# Fitting a helical minibinder to SsrA-binding protein

The binding site on SsrA-binding protein from *Limosilactobacillus fermentum* mixes nonpolar side chains with charged groups and exposed backbone. A binder must cover the nonpolar surface while compensating any polar groups it removes from water. None of these binders was made or assayed, so structures and binding effects alike are computed.

Target sequence: MAKKNHQGLDANLIAQNKKARHDYTVTDTFEAGLVLTGTEIKSVRARRVTLKDGYAQFHNGELWLMNVHIAEFAGGNIFNHDPLRNRKLLLHKKELKKLQGELTAKGVTLVPLKMYLKHGYAKVLLGLAQGKHEYDKRNAIKKREQDRQIDRVMKHY

The starting minibinder has 64 residues and meets the target with two helices: EREEILRQRDGYLRQWRAERREYARRLAAAHAGGQLTAEQREQKLRDEEAMEIQALAFFEESLQ

A model of the two together, with the target as the first chain:
């Protein structure tokens, strides 16, 4: 496979989350599968992905990747992908159980560190992250408010 | 270990197929309402099949 950039160890690197490395202490990492639509796959191959505001969250016992932007593919029709749709992450049950326990701790979040292709399929390296200083408190407040809105919709409507 | 991965795969497939049936219903309604062509509907259904193949590849990698 011919390289189109040279910024990573893996020739198939798509995107990195430099903001997360600055803002968090990463204590553990997990490689997850990511299932994409056809228009998303094309945009990913063009490296039109933004991870900086992304996070992963459990919902109904499954892990979901939130706030990751994959640009619309030029030439898509009226059912092109939503650039910010939530995307189900694939992990083995053992890893999901570990993460479910770890994410109950205060100040702990799960963030995408990088996205890459492995044997032609999209993968996301997730980092188990703790905030460094005041920035962590701001993110926790924003996430808590976002989670409250999601819960209200799911439970009350 | 291997059996647990296969159980997880099978559970994922059941959920995926249910979600795909609902999506297919929405695509059929959009086509009947003139909001997309037959070709556009078929392409979106092919995208769903490709997504299933990607998910199965995740589990197959684990069974090697």

Each variant is built on and compared with the reference, the best design so far. Residues belong to the binder unless identified as the target's.

## Where the helices meet the target

The first variant is p.Gln15Lys/p.Leu36Glu/p.Lys44Phe. Gln15 in helix 1 hydrogen-bonds to target Glu62, while Leu36 in the loop and Lys44 in helix 2 lack stable partners. Predicted affinity is lower. Lys15 forms a salt bridge with target Glu62 but lies near target Lys88, and Glu36 and Phe44 both touch target Phe79. The cost cannot be assigned to any one change.

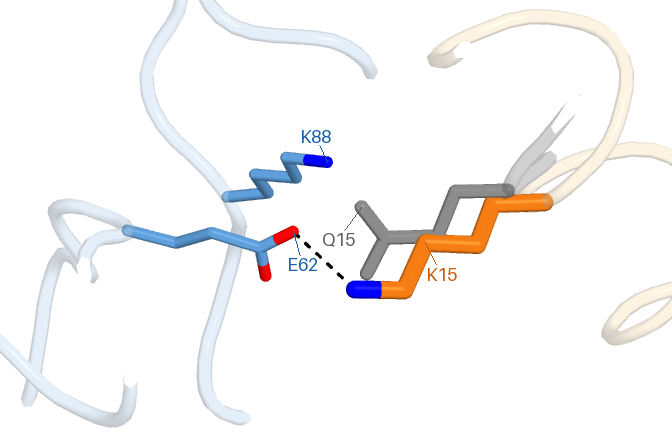
The p.Gln15Lys change beside target Glu62 and Lys88, with the old side chain gray, the new one orange and target residues blue. Dashes in these pictures mark polar contacts in a single prediction; the text follows the consensus of the predictions, so the two can differ.

In p.Glu4Met/p.Phe58Arg, Glu4 only grazes target Lys93, whereas Phe58 in helix 2 rests against target Gly33, Leu90, Leu91 and His92. The pair is predicted to weaken binding greatly. No reliable bound arrangement emerges, plausibly because burying a charge in place of the ring is costly.

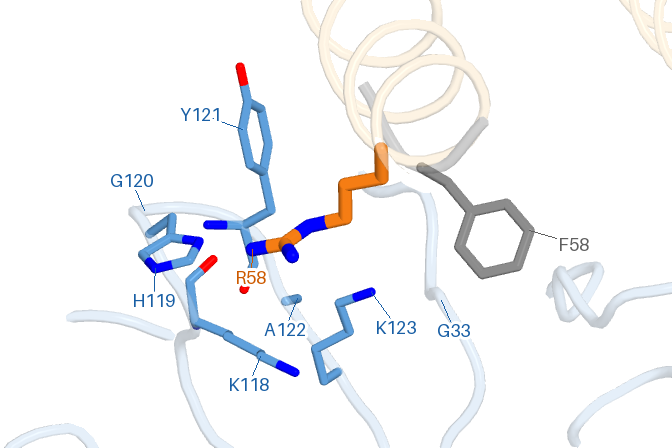
The p.Phe58Arg change, overlaid on the earlier pose, near target Gly33, Tyr121 and Lys123.

Gln8 hydrogen-bonds to the backbone of target Leu91 and Lys93, while Trp16 has no persistent contact. Changing both, in p.Gln8Arg/p.Trp16Phe, is predicted to diminish binding. The binder's placement becomes uncertain. Arginine may be unable to replace an amide that both donates and accepts hydrogen bonds, although its effect is not isolated.

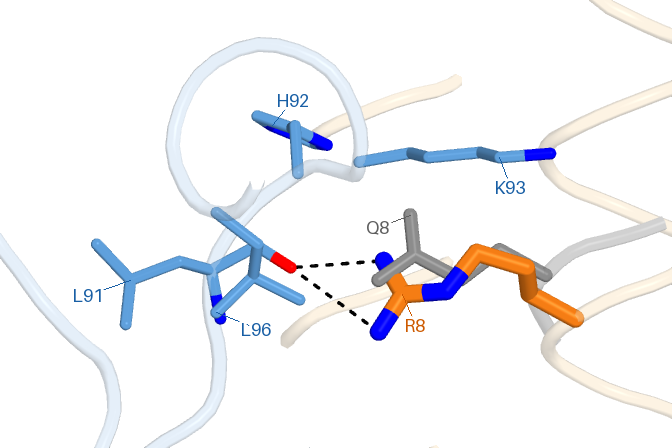
The p.Gln8Arg change with target Leu91, His92 and Lys93.

Near the end of helix 2, p.Ser62Tyr replaces a small residue hydrogen-bonded to target His92. This variant is expected to be a much weaker binder. It has no dependable pose, and a reasonable inference is that tyrosine is too large to put its hydroxyl where serine's sits.

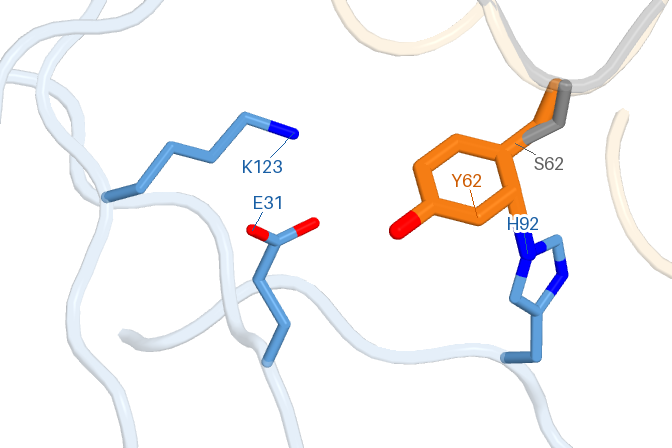
The p.Ser62Tyr change among target Glu31, His92 and Lys123.

## The middle of helix 1

The change p.Tyr12Gln removes a ring lying against target Leu90. Predicted affinity is essentially unchanged, and the starting design remains the reference. Gln12 makes no lasting contact, but Trp16 now reaches target Leu90 and may compensate.

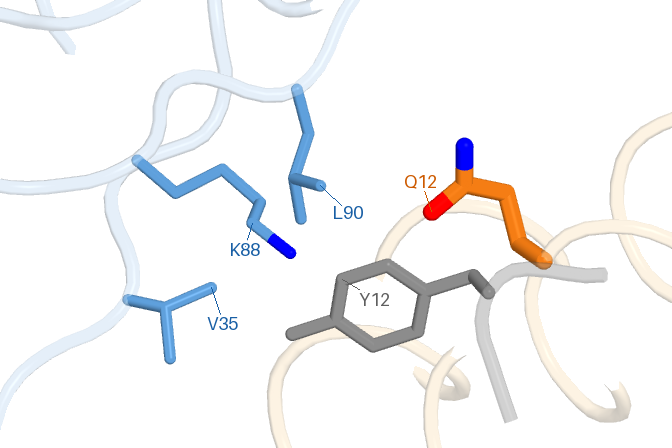
The p.Tyr12Gln change near target Val35, Lys88 and Leu90.

With p.Trp16Asn, a small amide replaces a bulky ring that has no steady partner in the reference. The modelled interface improves greatly, and this variant becomes the reference. Asn16 has no steady partner either, so direct contacts do not explain the gain. Removing bulk may let the helix settle more easily.

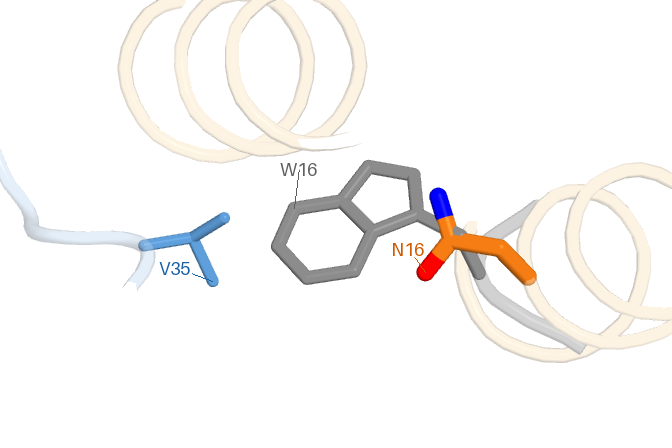
The p.Trp16Asn change with target Val35.

## The face of helix 2

The variant p.Glu1Asp/p.Ala55Ile alters Glu1, which brushes target Lys94, and Ala55, which scarcely reaches target Val35 and Leu90. It is predicted to strengthen binding, and both changes join Asn16 in the reference. Asp1 has no stable contact, while Ile55 lies against target Leu90 and Tyr12 gains a hydrogen bond to the backbone of target Leu91. Fuller nonpolar packing is a plausible cause, although some packing elsewhere is lost and neither change is tried alone.

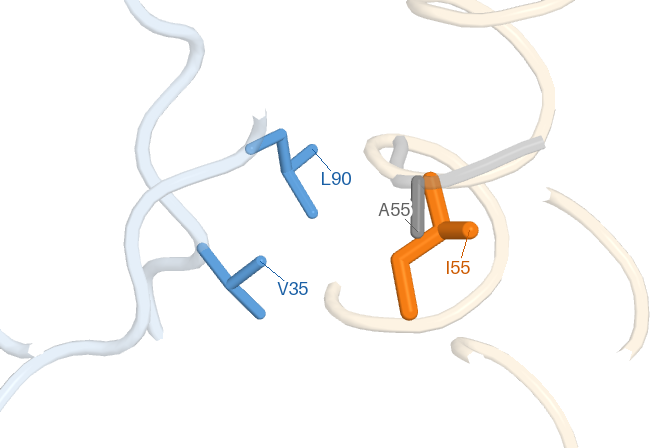
The p.Ala55Ile change beside target Val35 and Leu90.

Next, p.Phe58Trp enlarges the ring seated on target Gly33 and Leu90 through His92. Predicted affinity is far lower. Trp58 keeps target Gly33 and Leu90 but trades target Leu91 and His92 for target Ala32 and Lys123. This patch appears to select for shape as well as aromatic character.

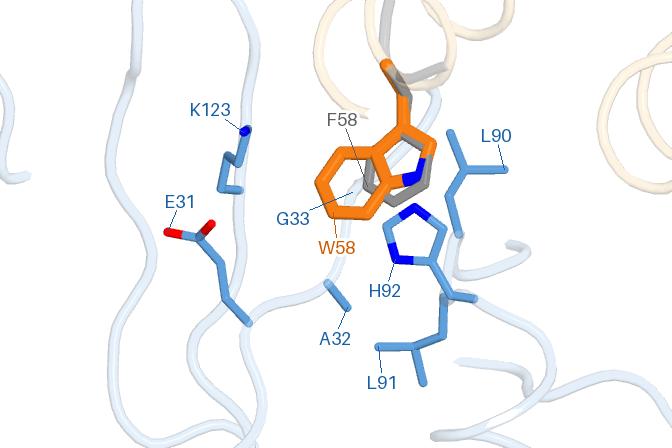
The p.Phe58Trp change among target Ala32, Gly33, Leu90, His92 and Lys123.

Ala50 lightly touches target Leu36 through Gly38 and target Ile41. With p.Ala50Phe, the modelled interface deteriorates sharply. Phe50 reaches target Ile41 and Tyr121, yet Tyr12 loses its bond to the target backbone and Gln15 its packing on target Glu62. The extra bulk may shift the whole binder.

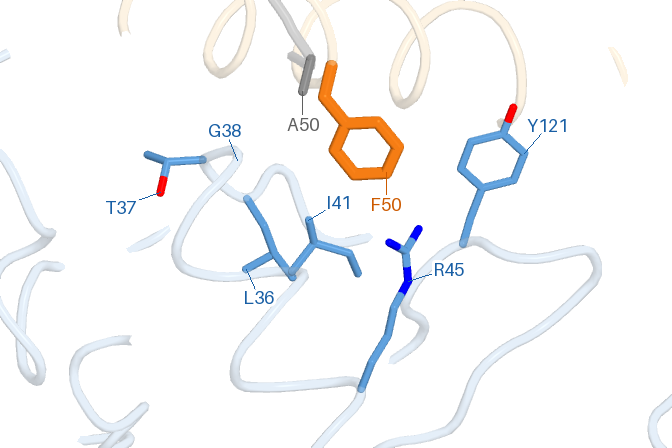
The p.Ala50Phe change near target Leu36, Ile41 and Tyr121.

## The target's loops and the interface rim

In helix 1, p.Tyr23Phe removes the hydroxyl from a ring touching the target's terminal Tyr157. The change is predicted to weaken binding. Phe23 does not hold that contact, suggesting that the hydroxyl helps position the ring in this reference.

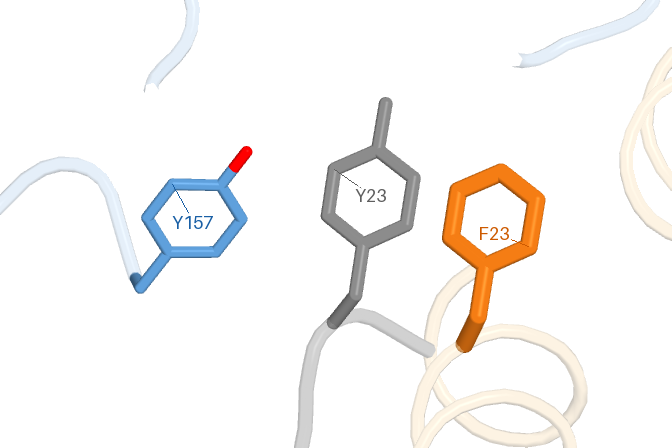
The p.Tyr23Phe change beside target Tyr157.

The variant p.Asp47Tyr/p.Ala50Leu replaces both the lightly engaged Ala50 and Asp47, which hydrogen-bonds to target Thr37, Gly38 and Thr39. It is expected to be a far weaker binder. Tyr47 touches target Gly38, Thr39 and Phe79 without those bonds, and Leu50 meets target Ile41. Aspartate suits the exposed backbone NH groups at the start of a target helix, so its loss probably matters, as may crowding at position 50.

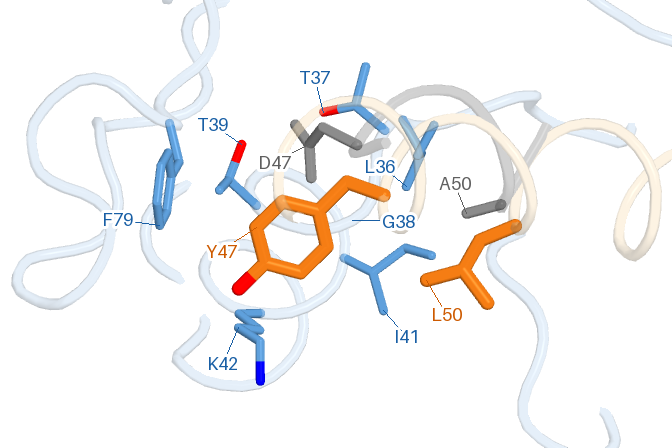
The p.Asp47Tyr/p.Ala50Leu changes with target Thr37, Gly38, Thr39, Ile41 and Phe79.

In p.Arg20Lys/p.Ala57Leu/p.Glu61Asp, the original residues respectively graze target Tyr157, rest on target Tyr121 and pair with target Lys123. Together the changes are predicted to diminish binding markedly. Lys20 has no steady partner, Leu57 stays on target Tyr121, and Asp61 hydrogen-bonds to that tyrosine instead of forming the salt bridge. The shorter acid may lack the necessary reach.

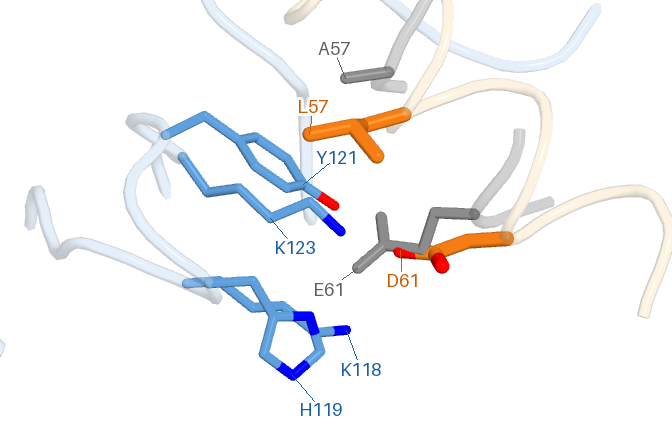
The p.Ala57Leu/p.Glu61Asp changes near target Lys118, Tyr121 and Lys123.

The change p.Phe59Asn replaces a helix 2 ring in only marginal contact with target His92. Predicted affinity is much lower, and the binder cannot be placed reliably. So faint a contact hardly explains this, but phenylalanine may support the binder's own fold.

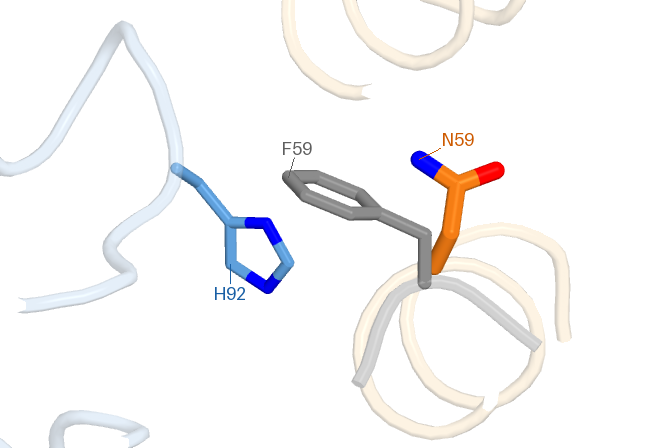
The p.Phe59Asn change with target His92.

## Contacts across both helices

The variant p.Gln8Phe/p.Phe58Ile exchanges the amide bonded to the target backbone and the ring beside target Leu90 and His92. The modelled interface deteriorates severely, leaving no convincing pose. Either change could be responsible, since a phenyl ring cannot make the amide's hydrogen bonds and isoleucine offers no flat face.

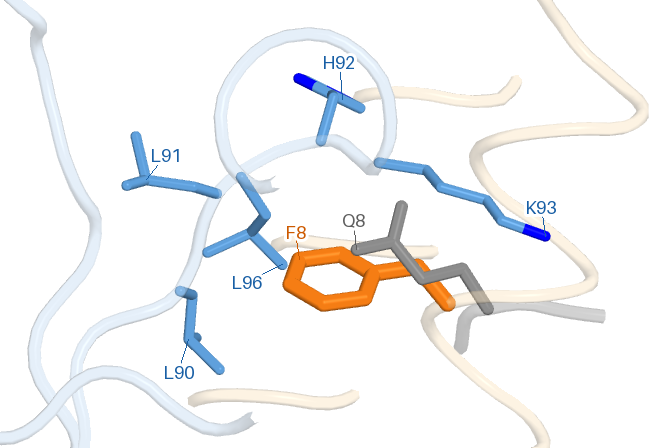
The p.Gln8Phe change, overlaid on the earlier pose, near target Leu91, His92 and Lys93.

Next comes p.Glu19Val/p.Ala50Asn/p.Ser62Thr. Glu19 pairs with target Lys88 and touches target Trp64 and Tyr157, Ala50 skims the region around target Thr37, and Ser62 bonds to target His92. The combination is predicted to weaken binding substantially. Thr62 keeps its bond, but Val19 and Asn50 have no stable partners, and Asp47 loses part of its network. The missing salt bridge and disturbed hydrogen bonds may both contribute.

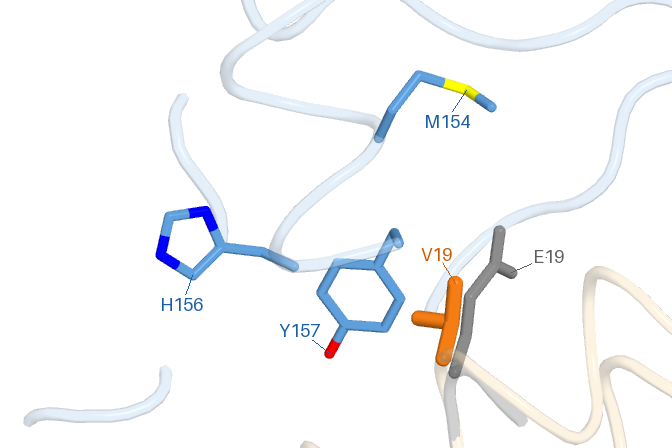
The p.Glu19Val change near target Met154, His156 and Tyr157, with the old binder overlaid on the new pose.

The single change p.Arg20Met removes a helix 1 charge that just reaches target Tyr157. This variant is expected to be a much weaker binder. Met20 has no persistent contact, and the contacts of Tyr12 and Gln15 shift. The effect seems indirect, and its cause is unclear.

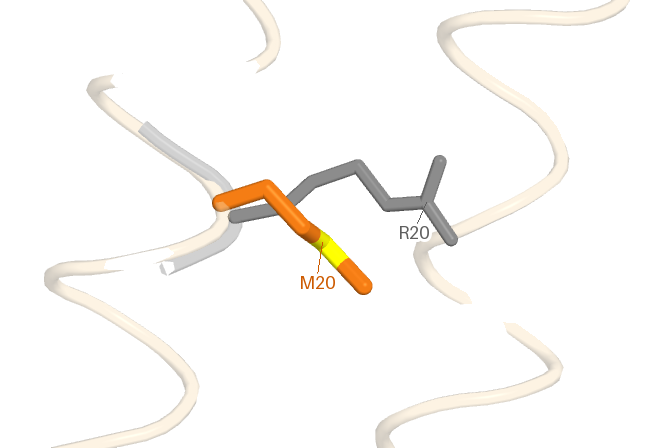
The p.Arg20Met change, with the old binder overlaid on the new pose and no target residue close enough to draw.

In p.Gln15Arg/p.Tyr23Ser/p.Gln54His, Gln15 touches target Glu62, Tyr23 touches target Tyr157, and Gln54 lies against target Tyr121 while bonding to the backbone of target Leu36. The set is predicted to boost binding and becomes the reference. Arg15 forms a salt bridge with target Glu62 despite nearby target Lys88. His54 retains the backbone bond and nestles against target Val35, Leu36 and Ile41. These gains may outweigh the contact lost by Ser23, though the individual contributions are unresolved.

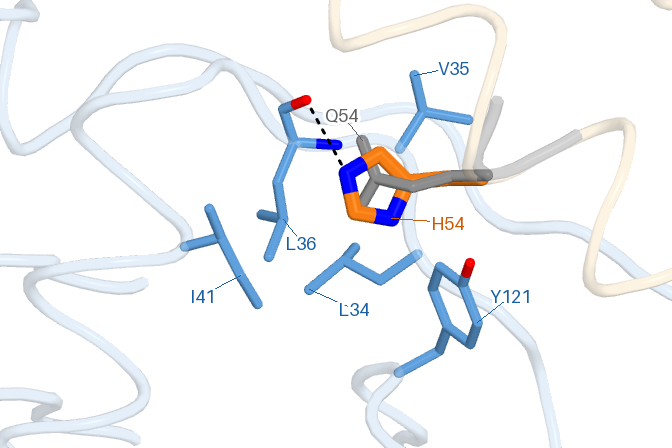
The p.Gln54His change among target Val35, Leu36, Ile41 and Tyr121.

The change p.Glu61Tyr replaces an acid that sits near target Glu31 and forms salt bridges with target Lys118 and Lys123. Predicted affinity is far lower. No trustworthy pose remains, suggesting that pairing with the lysines matters more than relieving repulsion between the acids.

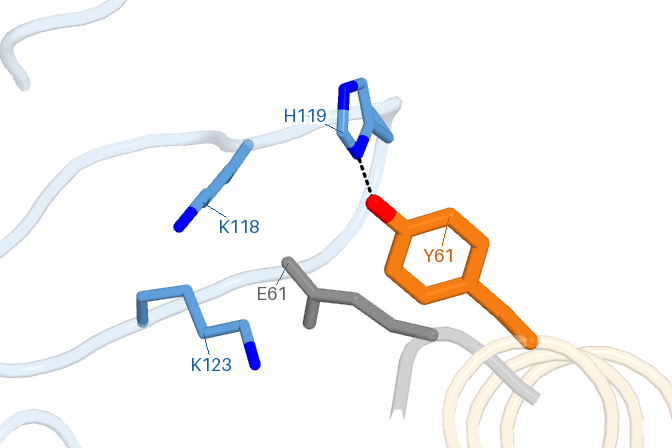
The p.Glu61Tyr change near target Lys118, His119 and Lys123.

## The interface as a whole

The best design carries p.Glu1Asp/p.Gln15Arg/p.Trp16Asn/p.Tyr23Ser/p.Gln54His/p.Ala55Ile. Its interface is confidently modelled, and its predicted affinity is far higher than that of the start.

Final sequence: DREEILRQRDGYLRRNRAERRESARRLAAAHAGGQLTAEQREQKLRDEEAMEIHILAFFEESLQ

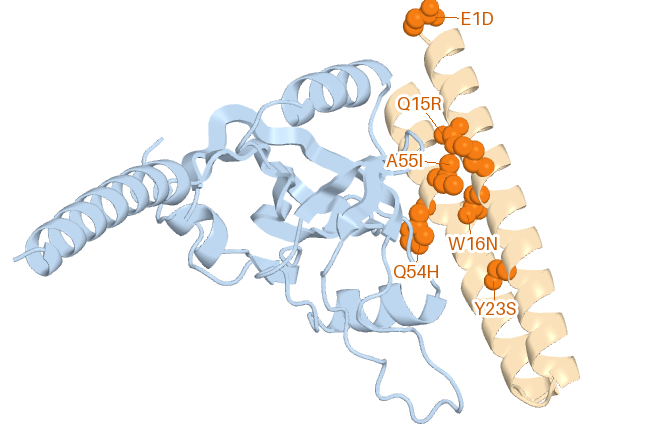
The final complex, with the target pale blue, the binder pale orange and side chains that differ from the start as orange spheres.

The predictions favor a closely fitted nonpolar center, with Phe58 against target Gly33 and Leu90 through His92. The best design extends this with Ile55 on target Leu90 and His54 beside target Val35 and Leu36. Around it, compact polar groups supply hydrogen bonds: Gln8 to the backbone of target Leu91 and Lys93, Asp47 to target Thr37 through Thr39, and Ser62 to target His92. Long charged side chains pair Glu61 with target Lys118 and Lys123, Glu19 with target Lys88, and Arg15 with target Glu62. Support for positions 8, 15, 19, 47, 54 and 55 comes only from combined changes.

The predictions also favor asparagine over tryptophan at 16, alanine at 50, and keeping Arg20 and Phe59 despite their faint contacts. They disfavor bulky rings at 50 or 62, reshaping the side chain at 58, and giving up the salt bridges at 61.